# Shaping a minibinder for a Dermacoccus flavin reductase family protein

The starting design is a helical minibinder of 75 residues that lays its second helix against a flavin reductase family protein from Dermacoccus. Every structure and binding effect here comes from computation, not experiment.

Target: MLPTAPPHTEIVVSVVKPDLRPVFRRAVSSVWVITTAGEAGPVGLTALSVHSVSVDPPLVSFNISRTSHSLASIVRTGRVALHLLDENQGQLMTRFAGPREARFRDDGLWSWDRTGLPRLTDVAARLTATVRDAHEAGDSCLIVAEVDSAEHVADRGPLAHHNGAHHSVSPSVSRTTNGVR

Starting design: DDREALERFRRAADELIRGEAASPDQVLSSGFYLYNRVGPASEYREEARRLRDRALASGKIPARLQEPFRDLFEA

Modelled complex:
Amino acid sequence: MLPTAPPHTEIVVSVVKPDLRPVFRRAVSSVWVITTAGEAGPVGLTALSVHSVSVDPPLVSFNISRTSHSLASIVRTGRVALHLLDENQGQLMTRFAGPREARFRDDGLWSWDRTGLPRLTDVAARLTATVRDAHEAGDSCLIVAEVDSAEHVADRGPLAHHNGAHHSVSPSVSRTTNGVR
Amino acid sequence: DDREALERFRRAADELIRGEAASPDQVLSSGFYLYNRVGPASEYREEARRLRDRALASGKIPARLQEPFRDLFEA
């Protein structure tokens, strides 16, 4: 029987509080940069938590730290662009995880799109989305957004993140696939 | 609120026109933020357009941003 809980249910996993960091260092993530138009300037940050939630309606989710300076802008603007970084764009991953004042240099790596969202140049895929829900979840806020537009570049490999470093992705050798004609 | 977003856009535009700290990208971002909040039918839209036009006329908008500024509040 599932436990009965008050309206603000908390899942209790163990008596000893687990440390998730060593576990998630072993996981692989795709690398995204999320952008929007803030009150005081363009806003953007690197995100490792963008996931497809629904195809119809087209929904995605992502997590933003509650202490991120970008969270308020994202929620207040209610619109975002999400950029799947290309395997050669580790520098953009580092830039948008670094100091805010260095993120939006006038160096040709970004521009404004016609709907008022920053666009990063030469990414593997780009979504624009409208924020539908924002849920507090511990030290983070889980955002659900409905996708307004989607574009991708065929044959571009994505940037992967693993164990504090970024990587390209190569297919595994598959014995079954290699036998098919 | 919407009036607060308009006043922030006004302040940024005035700073740019006067050659103060606001960059053209900061002003444009504030304008897009305002537009996303007030929409095309807002009573503030005409005042925002006048501020945009003053910024465009100032000579402080680089070529790469002139079309984004002209399009601001026109959808």

Binder helix 2 runs across the target's W112, on a strand, and its E39 loop. From the sides, helix 1 reaches target E39, and helix 4 forms salt bridges with target D106 and R114.

## Helix 2 and the E39 loop

Q: The binder's Q26 rests on target A40 and G41, and its F32 on W112 and G116. What does Q26L+F32W do?

A: The candidate scores below the starting design. L26 keeps only A40, W32 trades W112 for T115, and binder S30 loses its hydrogen bond to the target's E39 backbone. The larger ring may fit poorly, though either replacement could be responsible.

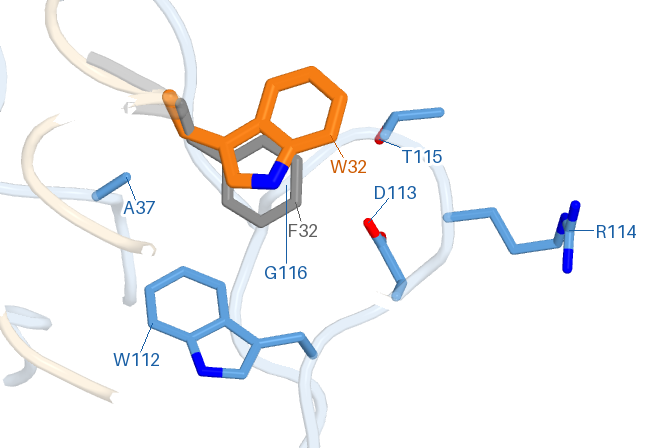
F32W near target W112, T115 and G116, with the old side chain gray, the new one orange and target residues blue. In every panel, a dashed line is a polar contact in that particular model; the discussion ignores those that don't recur across predictions.

Q: Binder R8 forms a salt bridge with target E39. How does R8N+F32R fare, changing both that arginine and the phenylalanine?

A: It underperforms badly in silico, with no reliable placement on the target. Putting a charge where a ring met W112 is a plausible cause, as is giving up the salt bridge.

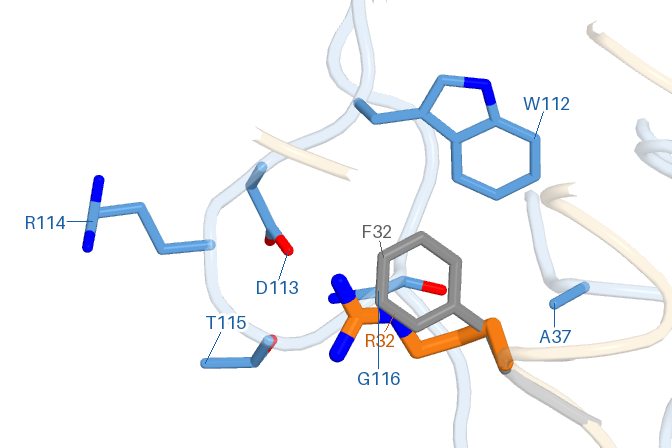
F32R overlaid on the earlier pose, near target W112 and G116.

Q: Binder S30 hydrogen-bonds to the target's E39 backbone. What about S30K+F32N?

A: This scores far below the starting design, and its position is uncertain. Lysine may be too long for serine's close contact, while asparagine offers little nonpolar surface to target W112.

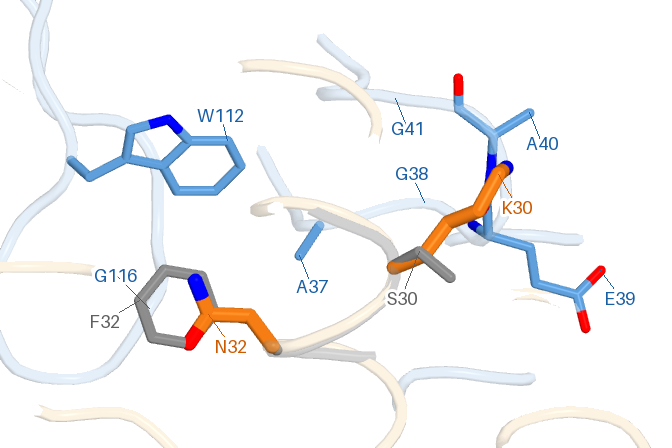
S30K+F32N overlaid on the earlier pose, near target E39 and W112.

Q: R8T+A41E changes the binder arginine paired with target E39, plus a binder loop alanine with no steady contact. What happens?

A: The candidate outperforms the start in silico, and both replacements carry forward. T8 packs against target E39 and hydrogen-bonds to it, so a short polar group apparently suffices. Binder E41 makes no steady contact, but its share of the gain cannot be ruled out.

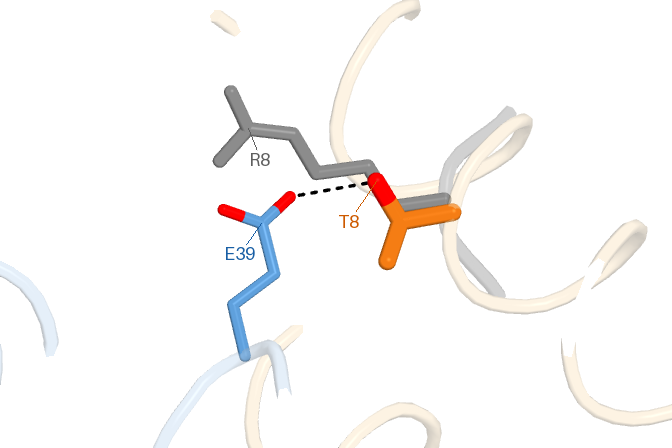
R8T beside target E39.

## Along the length of helix 2

Q: Binder L28 lies on target W112, while Y33 spans target G38, E39, R76 and T77. Where does L28A+Y33E land?

A: Far below the best design so far. A28 hardly reaches W112. E33 gains a salt bridge with R76 but sits near the like-charged E39, and binder T8 and S30 both lose their hydrogen bonds to E39. Lost packing and repulsion probably outweigh the new contacts.

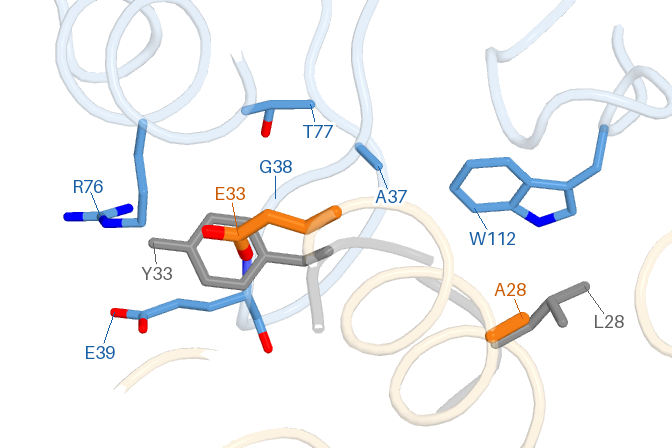
L28A+Y33E among target E39, R76, T77 and W112.

Q: Binder D25 packs against target W110 and hydrogen-bonds to W112, which F32 also touches. What comes of D25Q+F32R?

A: It underperforms by a wide margin in silico, without a dependable pose. Altering two partners of W112 together may leave that tryptophan poorly held.

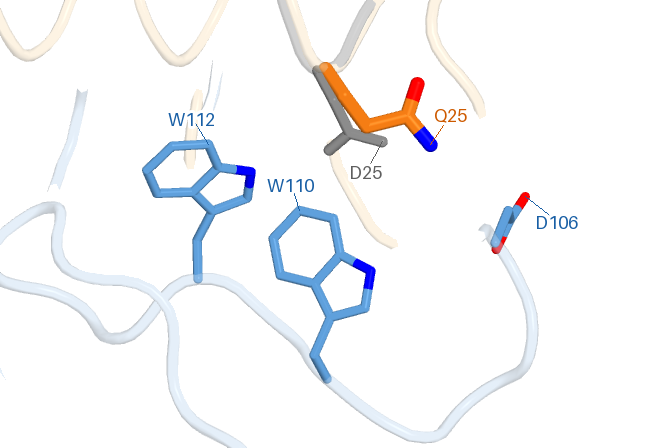
D25Q overlaid on the earlier pose, near target D106, W110 and W112.

Q: L28I+F32L+N36D keeps two binder contacts with target W112 hydrophobic and makes N36, which touches target T77, acidic. What is the result?

A: The candidate scores far below the best design so far, and no clear binding arrangement emerges. Shape may matter as well as hydrophobicity at W112, but the aspartate could also be the cause.

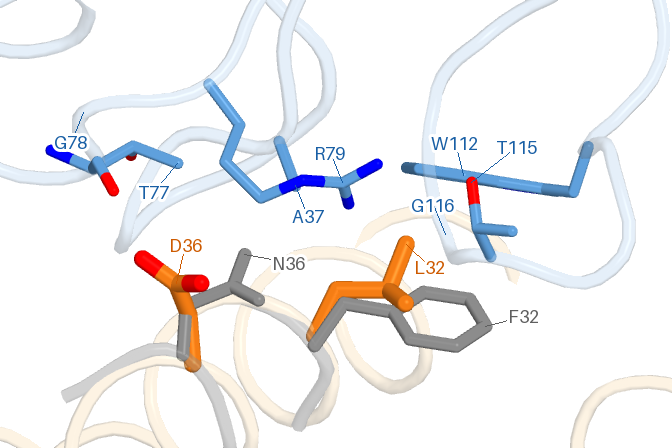
F32L+N36D overlaid on the earlier pose, near target T77, R79 and W112.

## Helix 4 and the neighbouring helix 2 face

Q: Binder L65 grazes target W112, and L72 has no steady partner. What does L65K+L72A bring?

A: It scores above the best design so far and replaces it. K65 forms a salt bridge with target D106, A72 packs against T115, and binder D71 adds packing on R114. The added charge pair and a smaller side chain may seat helix 4 more closely, although binder D25 now lies near the like-charged D106.

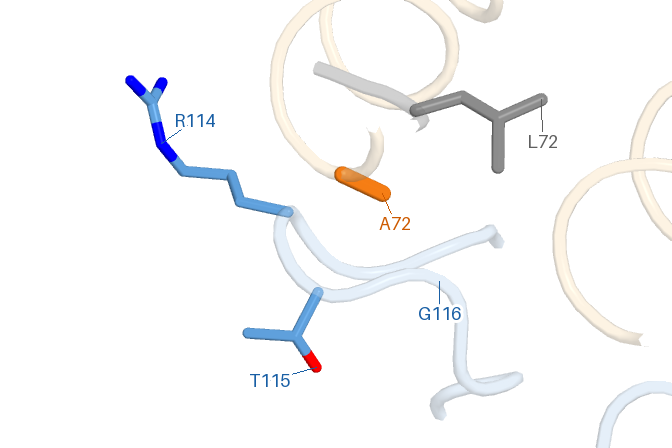
L72A near target R114, T115 and G116, with the old binder overlaid on the new pose.

Q: S30N+F32Q puts amides at the binder's contacts with the target's E39 backbone and W112. How does it compare?

A: It underperforms in silico. N30 only brushes the loop, Q32 touches target A37 and G116 but not W112, and binder T8 loses E39. Helix 2 appears less well seated.

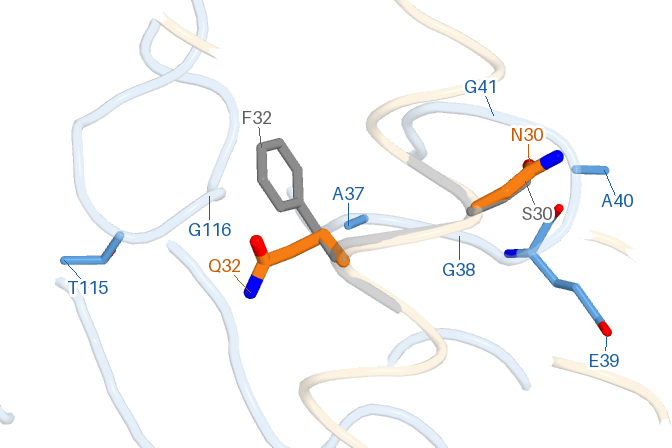
S30N+F32Q near target A37, E39 and G116.

Q: Binder E67 forms a salt bridge with target R114, and A72 touches T115. What follows from E67W+A72L?

A: This candidate scores below the best design so far. W67 packs against R114, but the salt bridges from binder positions 67 and 71 both disappear, and L72 makes no steady contact. This loop seems to suit acids and small side chains better than bulk.

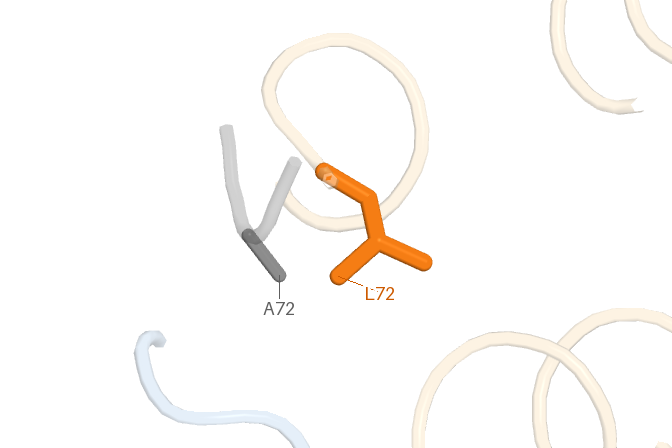
A72L with the old binder overlaid on the new pose and no target residue close enough to draw.

Q: Binder T8 and S30 hydrogen-bond to target E39, and D71 pairs with R114. What about T8R+S30A+D71E?

A: It scores about level with the best design so far and is not carried forward. R8 regains its salt bridge, E71 keeps the R114 pairing, and A30 loses the hydrogen bond. These positions look tolerant, unless gains and losses cancel.

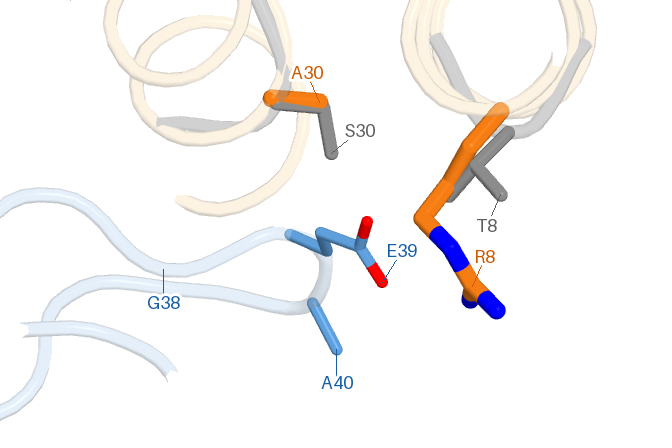
T8R+S30A beside target G38, E39 and A40.

## Around W112 and T115

Q: Binder L28 and P68 both pack against target W112, while the terminal A75 has no steady contact. How does L28M+P68A+A75R do?

A: It outperforms the best design so far in silico and becomes the new reference. M28 and A68 retain W112, and R75 reaches T115 despite the like-charged target R79 nearby. Binder N36 gains hydrogen bonds to target T77 and R79. Flexible methionine or removing a helix proline may improve the fit, but no replacement is tested alone.

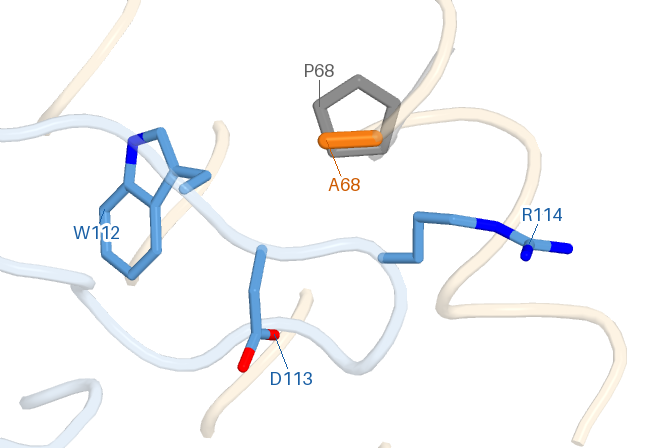
P68A beside target W112, D113 and R114.

Q: Binder D25 hydrogen-bonds to target W112, R37 to the R76 backbone, and D71 pairs with R114. What does D25R+R37Y+D71F do?

A: It scores far below the best design so far. R25 finds the target's F104 backbone but loses W112, while Y37 and F71 merely pack against their arginines. Giving up three polar anchors probably costs more than the new bond returns.

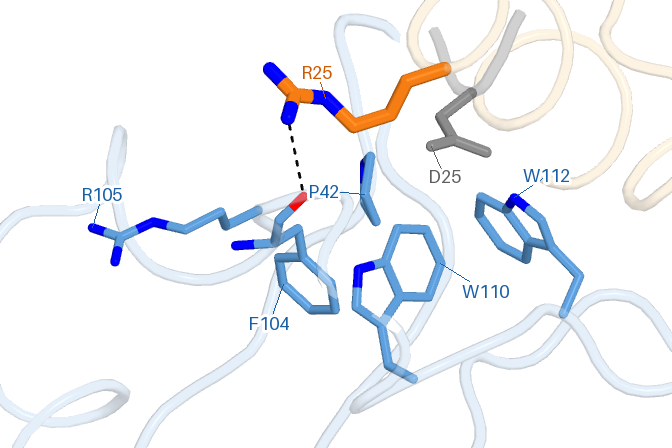
D25R among target P42, F104, W110 and W112.

Q: Binder A5 skims target E39, D25 meets W110 and W112, and R75 touches T115. What happens with A5N+D25W+R75W?

A: The candidate underperforms heavily in silico, and its placement is unresolved. As with glutamine and arginine, tryptophan at 25 may fail to reproduce the short aspartate's hydrogen bond, though the other replacements cloud that reading.

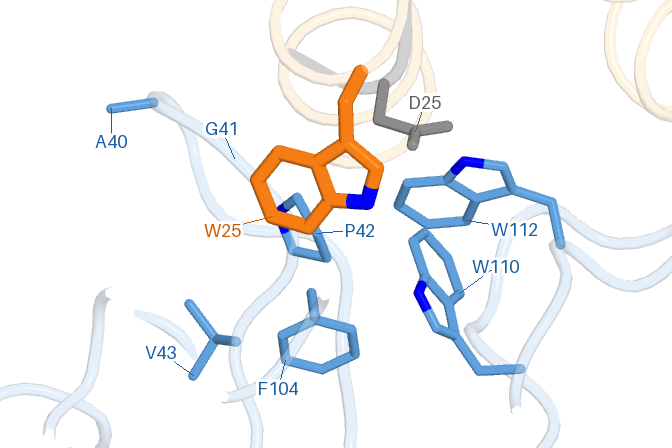
D25W overlaid on the earlier pose, near target P42, F104, W110 and W112.

Q: Binder S30 still bonds to the target's E39 backbone, and F32 still covers W112 and G116. How does S30A+F32R fare?

A: It scores well below the best design so far, a large drop. A30 scarcely meets the loop. R32 bonds to the target's T115 backbone but leaves W112 and approaches the positive R79. Since S30A appeared in a level candidate earlier, F32R is the likelier cause.

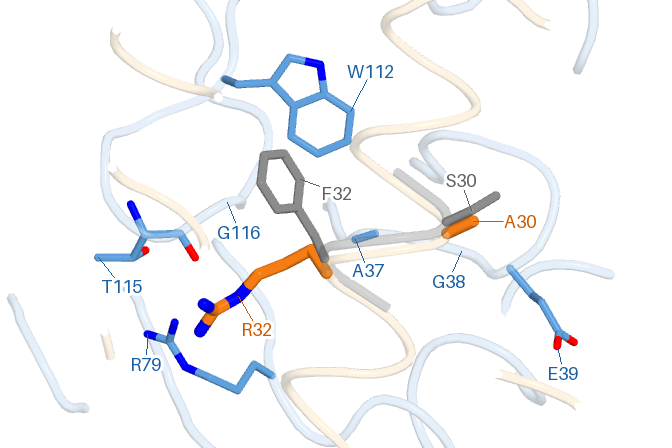
S30A+F32R near target E39, R79, W112 and T115.

## The complete interface

The best design overall carries R8T+L28M+A41E+L65K+P68A+L72A+A75R. It scores far above the start, with a confidently predicted interface.

Final design: DDREALETFRRAADELIRGEAASPDQVMSSGFYLYNRVGPESEYREEARRLRDRALASGKIPARKQEAFRDAFER

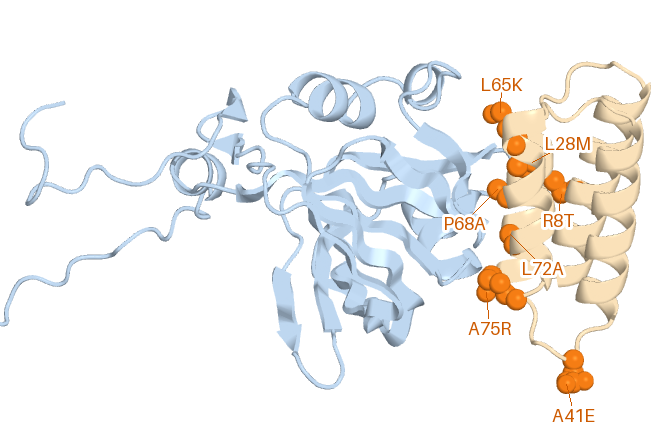
The final complex, with the target pale blue, the binder pale orange and side chains that differ from the start as orange spheres.

The predictions favor a binder built around target W112, with phenylalanine at 32, a sizeable hydrophobic residue such as methionine at 28, and aspartate hydrogen-bonding from 25. Every candidate replacing F32 or D25 underperforms, though always with other replacements present. Binder S29, never varied, and Y33 hold the target's E39 loop, while N36 and R37 supply hydrogen bonds around target R76, T77 and R79. Positions 8 and 30 appear more forgiving.

On helix 4, the predictions favor positive side chains at 64 and 65 facing target D106, acids at 67 and 71 near R114, and alanines at 68 and 72. They disfavor an acid at 33 beside target E39, polar or charged residues at 32, and aromatic rings in place of the binder's hydrogen bonds and salt bridges.